Engineer: This site on a Pseudoalteromonas diguanylate cyclase mixes greasy and aromatic side chains with charges of both signs. A binder has to cover the former without burying the latter unpaired.

The target, possibly one domain of the protein, is: MLMLDVDHFKSVNDRAGHAIGDKVLIAIASTLNNCVRETDSVCRLGGEEFAVILPNIDKDGAEVTAEKIRTAIERTDIPEYTDIYGQVTTSIGIAKAEENETIDTVLTNADKALYLAKESGRNKSVLFIPQDS

The starting nanobody is: QVQLVESGGGLVQAGGSLRLSCAASGSTSSIGLLGWYRQAPGKQRDFLAVIFDDGYLGYADSVKGRFTISRDNAKNTAYLQMNSLKVEDTAVYYCAARDLGRRSYDYWGQGTQVTVSS

Backbone model:
């Protein structure tokens, strides 16, 4: 599972207004859908947050997919925004479901990884690594 | 409301160690994480370490292996053990707390100065 947040989205709305902010979110959603396979699911959780469900993937594959998405979003030209204000970036948290973990646990783990990505400088992906005991 | 008070800062020689404390008081039962940040003069505030309410730990790459965060739930206190200090570690160190979940980022301490001399 990937949890994504648009970096500095409040600044996007403050600079360009909510109508253009909505176009930014639409462009990001379109880019996400183009980066994933037919078996993958893209969900908007609200505001500037997205989730991507990657069935039958290992940790290495999830990291590769996250970096593909992150770079694709950074390279997306958004009409009425990117030529004026610069590129939009995302931060991504990555978690793999372990045996017998619930969807809520996987979401929580991805959310912790997303927090670390944002606090460690944004515009990056972080894999949740379970800690012993 | 939660109040955060940092302590343990001071002057230390390069290669030395310090232990910072962050005491939380007030409505502390809802704190989902405690974190440490620092800000050097003329620079932006940097993330250092976080401990979540279930004990999960996160570190910035710049301090991984040198700094250790821990938490005493009975005292509502977080600690930052800083080892192998370098001159570039000189900054004001801040404690931060967030309520359960990610939506609210509400509480900061006033900071404690750490100065590392060569």
């Amino acid at each position: 599972m990937l949890m994504l947040d648009v970096d500095h989205f409040k600044s996007v709305n403050d600079r360009a207004g909510h109508a253009i902010g909505d176009k930014v979110l639409i462009a990001i959603a379109s880019t996400l859908n183009n980066c994933v396979r037919e078996t993958d699911s893209v969900c908007r959780l609200g505001g500037e947050e997205f989730a991507v469900i990657l069935p039958n993937i290992d940790k290495d594959g999830a990291e590769v997919t996250a970096e593909k998405i992150r770079t694709a979003i950074e390279r997306t030209d958004i009409p009425e925004y990117t030529d004026i204000y610069g590129q939009v970036t995302t931060s991504i948290g990555i978690a793999k479901a372990e045996e017998n973990e619930t969807i809520d646990t996987v979401l929580t783990n991805a959310d912790k990884a997303l927090y670390l990505a944002k606090e460690s400088g944004r515009n990056k992906s972080v894999l949740f690594i379970p800690q012993d005991s | 409301q939660v109040q955060l008070v940092e302590s343990g800062g001071g002057l230390v020689q390069a290669g030395g160690s310090l232990r910072l404390s962050c005491a939380a008081s007030g409505s502390t039962s809802s704190i989902g994480l405690l974190g440490w940040y620092r800000q050097a003069p003329g620079k932006q505030r940097d993330f250092l370490a976080v401990i979540f309410d279930d004990g999960y730990l996160g570190y910035a790459d710049s301090v991984k292996g040198r700094f250790t965060i821990s938490r005493d739930n009975a005292k509502n206190t977080a600690y930052l053990q800083m080892n192998s200090l370098k001159v570039e570690d000189t900054a004001v160190y801040y404690c931060a707390a967030r309520d359960l979940g990610r939506r609210s980022y509400d509480y900061w301490g006033q900071g404690t100065q750490v100065t590392v001399s060569s």

Where do they meet?

Analyst: All structures and outcomes here are computed rather than measured, with each effect coming from a comparison of predicted interfaces. Numbering runs sequentially along each chain, with no antibody scheme.

Binder Leu33, Val50, Phe52 and Arg98 surround the target's helical Tyr115, while framework Tyr37 and Phe47 meet target Glu119. CDR2 reaches target Lys112 and the loop from Phe128 to Gln131, and CDR3 faces target Glu49 and Asp111.

Engineer: In CDR2, Tyr56 lies against target Lys112, Phe128 and Gln131 and hydrogen-bonds to the Ile129 backbone. What does Tyr56→Asp do?

Analyst: Predicted affinity decreases sharply, and the model finds no reliable pose. A short carboxylate probably cannot cover the surface that the ring does.

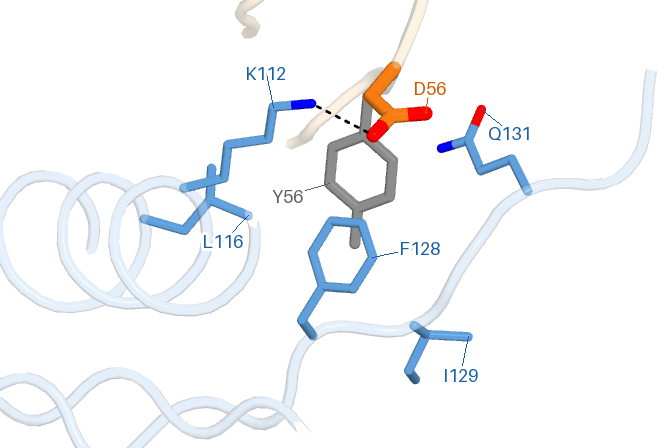
Tyr56→Asp near target Lys112, Phe128 and Gln131, with the old side chain gray, the new one orange and target residues blue. Dashes in these pictures mark polar contacts in a single prediction; the text goes by what most predictions agree on, which may be fewer bonds.

Engineer: Binder Asp54 forms a salt bridge with target Lys112, and CDR3's Arg102 with target Glu49 and Asp111. What about Asp54→Gly/Tyr56→Phe/Arg102→Lys?

Analyst: Predicted affinity is about the same, so the starting design stays. Phe56 rests on target Lys112, Ala113, Leu116 and Phe128. Gly54 only grazes the target, Lys102 has no lasting partner, and binder Leu57 loses its backbone hydrogen bond to target Gln131. Binder Asp53 takes over the Lys112 salt bridge, which, with the retained ring, may offset the losses.

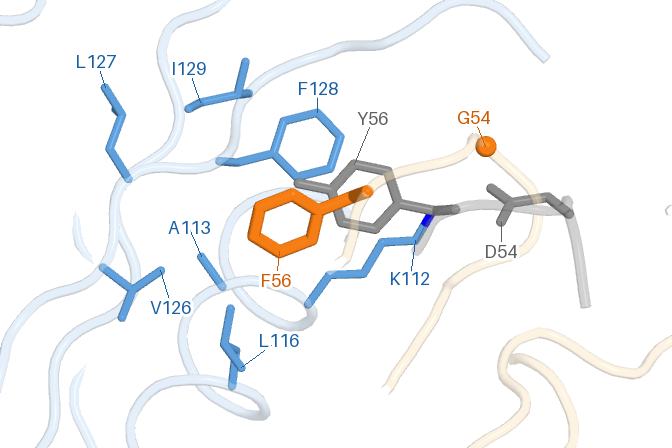
Tyr56→Phe and Asp54→Gly near target Lys112, Ala113, Leu116 and Phe128.

Engineer: And Tyr56→Met, replacing the ring beside target Phe128 with a flexible nonpolar chain?

Analyst: This mutant is far less likely to bind, by the model, and has no dependable placement. Hydrophobicity alone seems insufficient, so the ring's flat shape may matter.

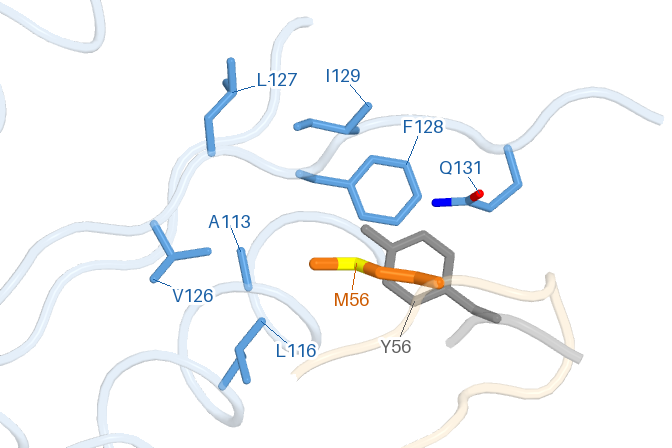
Tyr56→Met near target Leu116, Phe128 and Ile129.

Engineer: Phe52→Ile/Leu57→His changes the CDR2 ring touching target Lys112 and Tyr115, plus the residue whose backbone bonds to Gln131. What happens?

Analyst: The pair is predicted to impair binding severely, leaving the pose uncertain. Branched isoleucine may fit Tyr115 poorly, but the two edits cannot be separated here.

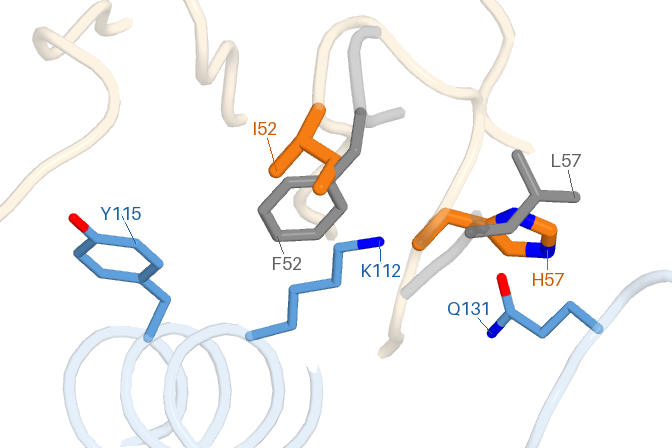
Phe52→Ile/Leu57→His with target Lys112, Tyr115 and Gln131.

Engineer: Asp53 in CDR2 makes no consistent target contact in the starting design. How does Asp53→Ser fare?

Analyst: Predicted affinity is much higher, making this the best design so far. Ser53 has no consistent contact either, so contacts do not explain the gain. Removing a charge beside binder Asp54 might help the loop settle.

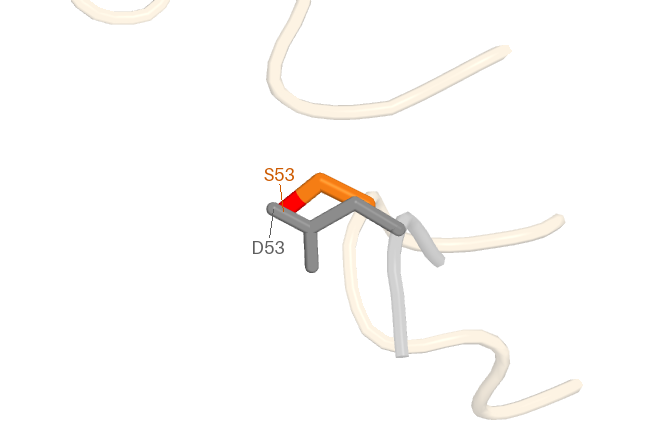
Asp53→Ser, with no target residue close enough to draw.

Engineer: On that background comes Gly32→Tyr/Leu34→Thr/Ser104→His, two edits in CDR1 and one in CDR3. None of the old residues holds on to the target.

Analyst: Together they are predicted to improve binding, and all three are carried forward with Ser53. Tyr32 gains a hydrogen bond to target Asp111, while Thr34 and His104 show no stable contact in this mutant. Tyrosine's reach toward the carboxylate is a plausible reason, though no mutant isolates it.

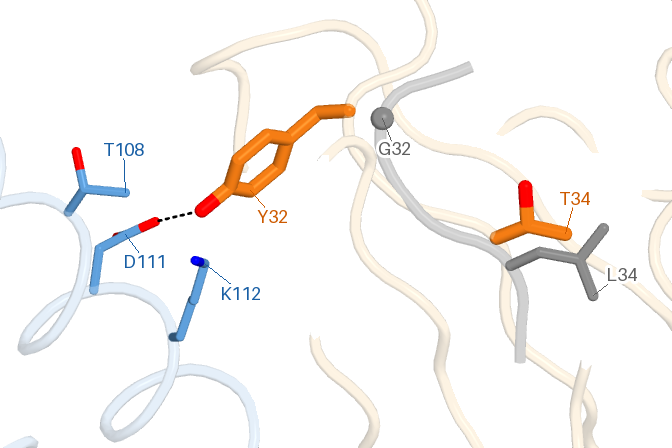
Gly32→Tyr and Leu34→Thr with target Thr108, Asp111 and Lys112.

Engineer: What of Phe52→Gln/Tyr56→Leu/Leu57→His, where the old residues span target Tyr115, Lys112 and the Phe128 loop?

Analyst: It greatly underperforms the best design so far in silico. No convincing complex emerges, perhaps because CDR2 gives up both of its broad packing rings.

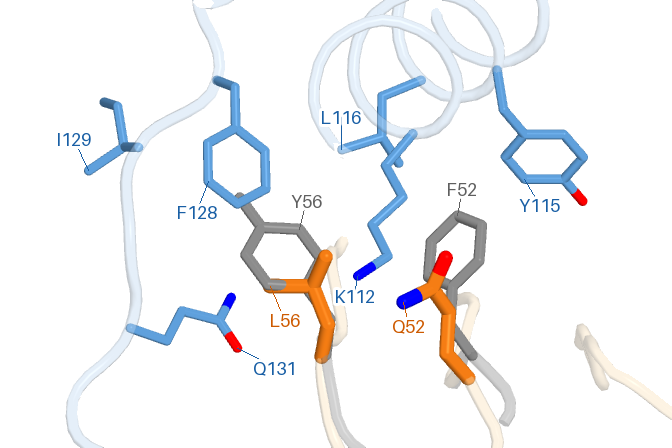
Phe52→Gln and Tyr56→Leu, overlaid on the earlier design's pose, with target Lys112, Tyr115 and Phe128.

Engineer: Val50 touches target Tyr115, and Asp54 pairs with target Lys112. In CDR3, Arg103 now holds the salt bridges to target Glu49 and Asp111. What does Val50→Met/Asp54→Trp/Arg103→Lys give?

Analyst: Predicted affinity is far lower, and the model cannot place the binder reliably. Added bulk, a lost acid and lysine's more limited hydrogen bonding could each contribute.

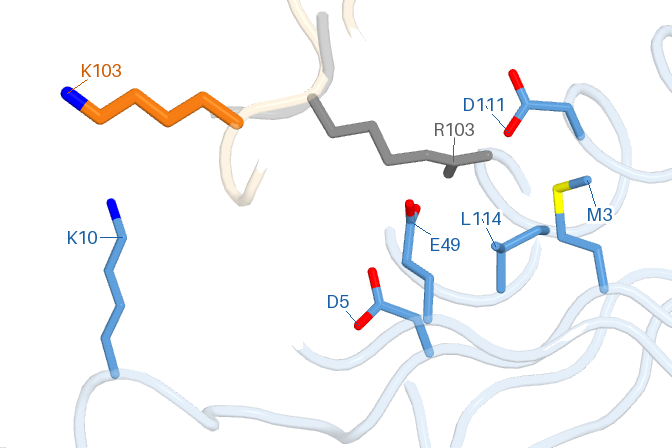
Arg103→Lys near target Asp5, Glu49 and Asp111.

Engineer: Asp54→Gln/Gly55→Leu/Tyr56→Asn alters the Lys112 salt bridge, a glycine that brushes target Gln131, and the ring on target Phe128. How does it compare?

Analyst: By the model, it is much less likely to bind, with no trustworthy pose. Besides removing charge and ring, it may strain a turn that relies on glycine's flexibility.

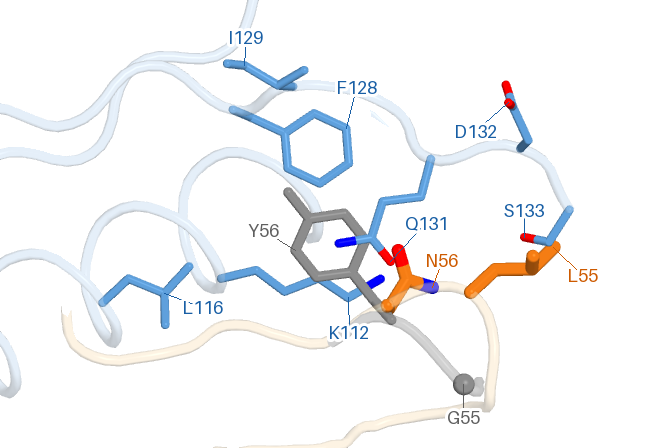
Gly55→Leu and Tyr56→Asn, overlaid on the earlier design's pose, with target Lys112, Phe128 and Gln131.

Engineer: CDR1's Leu33 leans on target Tyr115. What about Leu33→Glu/Tyr56→His?

Analyst: Predicted affinity decreases steeply. Yet Glu33 still touches Tyr115, binder Phe47 joins it, and His56 meets target Lys112, Phe128 and Gln131. The hydrogen bond to target Ile129 is gone, but the Phe56 mutant lacks it too without a net penalty. A partly buried charge at 33 or the smaller, more polar ring at 56 seems a likelier cause.

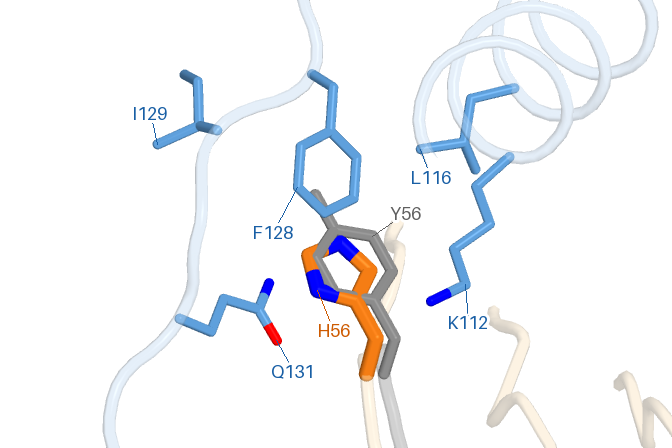
Tyr56→His near target Lys112, Phe128 and Gln131.

Engineer: And Tyr56→Asn/Arg98→Tyr/Arg103→Phe? Along with the CDR2 ring, it replaces the CDR3 arginines that lie on target Tyr115 and pair with target Glu49 and Asp111.

Analyst: That combination is predicted to impair binding greatly, and its pose is unresolved. It disturbs three parts of the interface at once, so no single edit can be blamed.

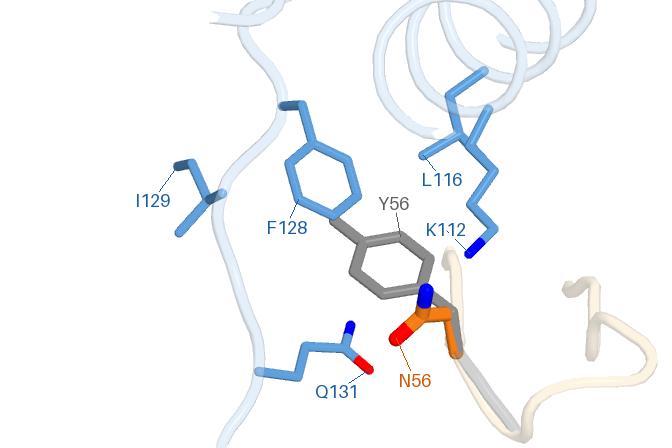
Tyr56→Asn, overlaid on the earlier design's pose, with target Lys112, Phe128 and Ile129.

Engineer: Tyr56→Trp/Gly58→Arg enlarges both the ring on the target's Phe128 loop and a CDR2 residue that just reaches target Leu116. What follows?

Analyst: Predicted affinity is lower. Trp56 keeps tyrosine's contacts and adds target Leu116, while Arg58 touches Leu116 and hydrogen-bonds to target Gln131 and the Ile129 backbone. These extra contacts do not explain the decline, though crowding or the cost of desolvating arginine might.

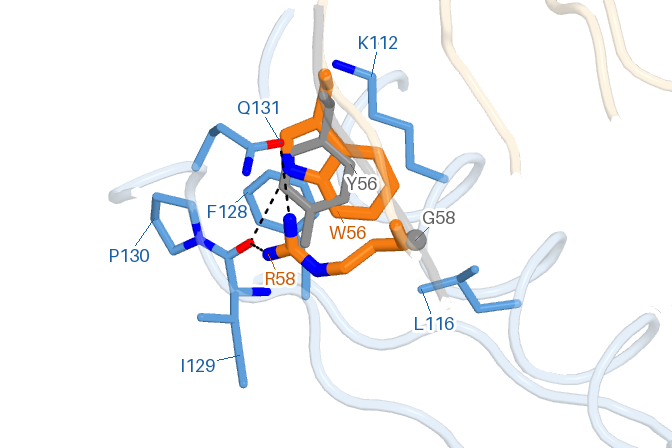
Tyr56→Trp/Gly58→Arg with target Leu116, Phe128, Ile129 and Gln131.

Engineer: In the best design so far, neither Asp99 nor Arg102 in CDR3 has a regular target partner. What does Asp99→Tyr/Arg102→Glu do?

Analyst: Predicted affinity increases, and both edits are kept. Neither new residue engages the target steadily, but framework Phe47 gains contact with target Tyr115. The effect may be indirect, through the shape of CDR3.

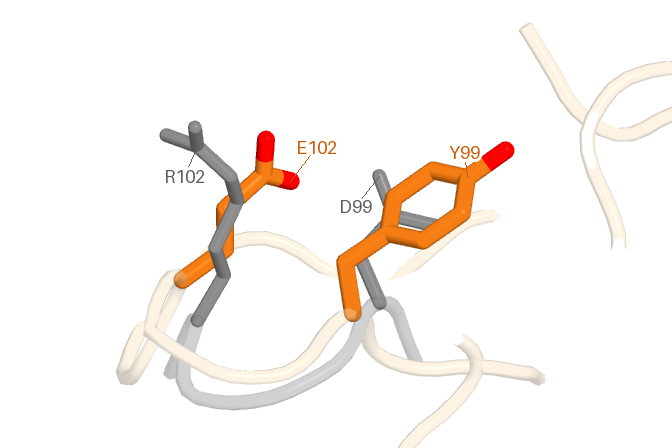
Asp99→Tyr/Arg102→Glu, with no target residue close enough to draw.

Engineer: How about Leu57→Thr, at the backbone hydrogen bond to target Gln131?

Analyst: Predicted affinity is essentially unchanged, so leucine stays. Thr57 makes the same bond, presumably because it needs only the main chain.

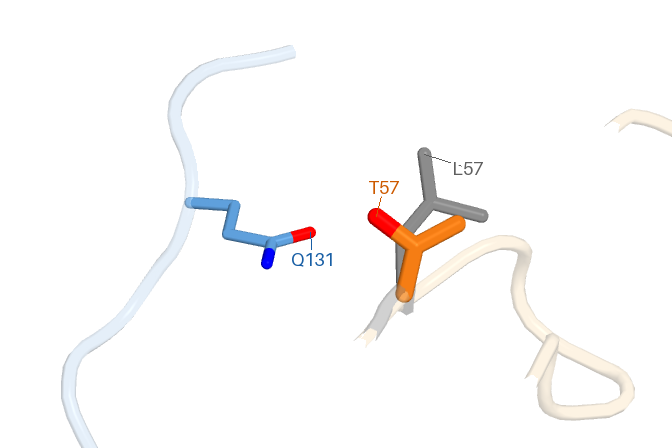
Leu57→Thr beside target Gln131.

Engineer: And Phe52→Asn alone, where the ring meets target Lys112 and Tyr115?

Analyst: In silico it underperforms by a wide margin, with no well-defined pose. This isolates position 52 and suggests that a small amide cannot replace the ring's broad nonpolar face.

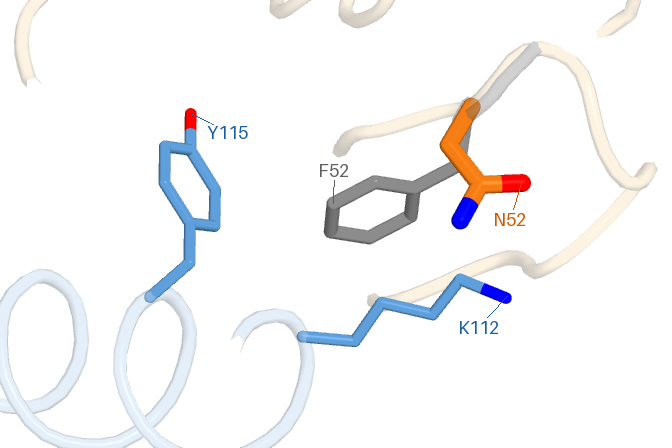
Phe52→Asn, overlaid on the earlier design's pose, with target Lys112 and Tyr115.

Engineer: Ser30→Gly/Leu57→Thr combines a CDR1 position lacking stable contact with the one bonded to target Gln131. What is the result?

Analyst: It performs about level with the best design so far in silico and is not adopted. Gly30 finds no partner and Thr57 keeps the backbone bond, so the interface appears undisturbed.

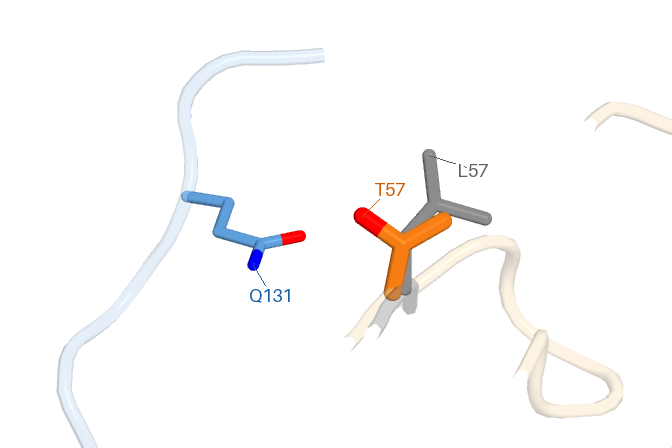
The Leu57→Thr edit of this pair, with target Gln131.

Engineer: What about Ser30→Gly by itself?

Analyst: Predicted affinity again holds about steady, and serine remains. Neither residue engages the target consistently, which probably explains the tolerance.

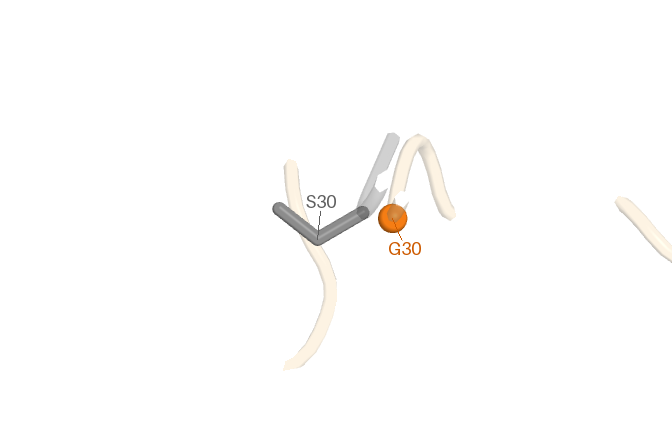
Ser30→Gly, with no target residue close enough to draw.

Engineer: Arg103→Trp replaces the side chain bridging target Glu49 and Asp111. How does that fare?

Analyst: The mutant is less likely to bind, by the model. Trp103 lies against Asp111, but both salt bridges disappear, and binder Phe47 loses target Tyr115. A neutral ring seems a poor match for this acidic patch.

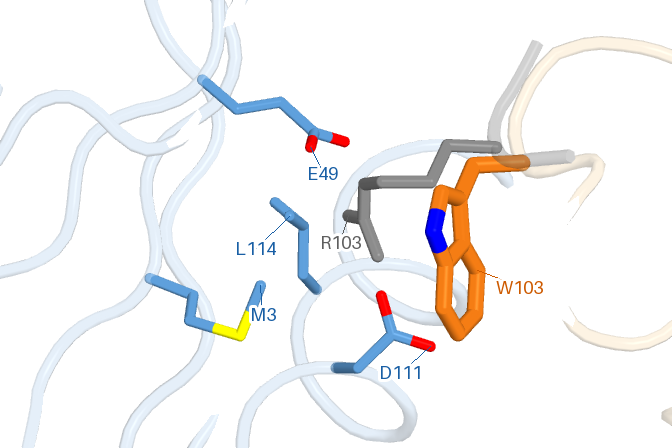
Arg103→Trp with target Met3, Glu49, Asp111 and Leu114.

Engineer: Which design is best overall?

Analyst: The one carrying Gly32→Tyr/Leu34→Thr/Asp53→Ser/Asp99→Tyr/Arg102→Glu/Ser104→His. Its predicted affinity is far higher than the starting design's, and its interface is modelled with confidence.

Its sequence is: QVQLVESGGGLVQAGGSLRLSCAASGSTSSIYLTGWYRQAPGKQRDFLAVIFSDGYLGYADSVKGRFTISRDNAKNTAYLQMNSLKVEDTAVYYCAARYLGERHYDYWGQGTQVTVSS

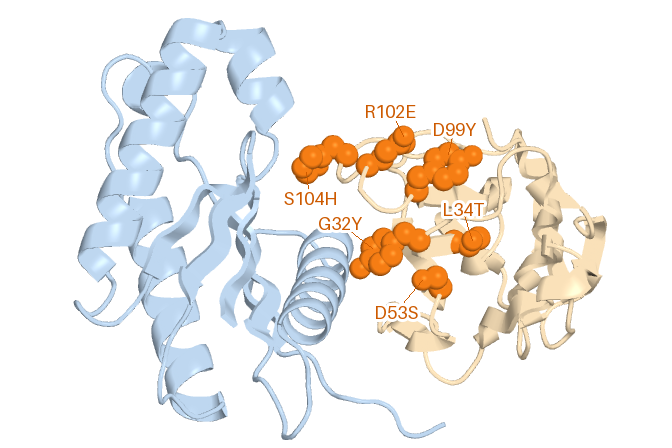
The whole final complex, with the target pale blue, the binder pale orange and side chains that differ from the start as orange spheres.

Engineer: So what does this target want from a binder?

Analyst: The predictions favor two aromatic rings in CDR2: Phe52 against target Lys112 and Tyr115, and Tyr56 against the Phe128 loop. Phenylalanine at 56 is tolerated in one combination. Binder Leu33, Phe47, Val50 and Arg98 complete the packing around Tyr115, and Tyr37 hydrogen-bonds to it and to target Glu119.

Around that core, they favor complementary polar groups, most clearly Arg103 at target Glu49 and Asp111. The final model also pairs binder Asp54 with target Lys112, Tyr32 with target Asp111 and His104 with target Glu48, though their separate contributions are untested. Serine is strongly favored over aspartate at binder position 53 despite lacking steady contact, while 30 and 57 tolerate glycine and threonine respectively.

The predictions argue against nonaromatic residues at 52 or 56 and tryptophan at 103, and against assuming that larger side chains with more contacts make a better design.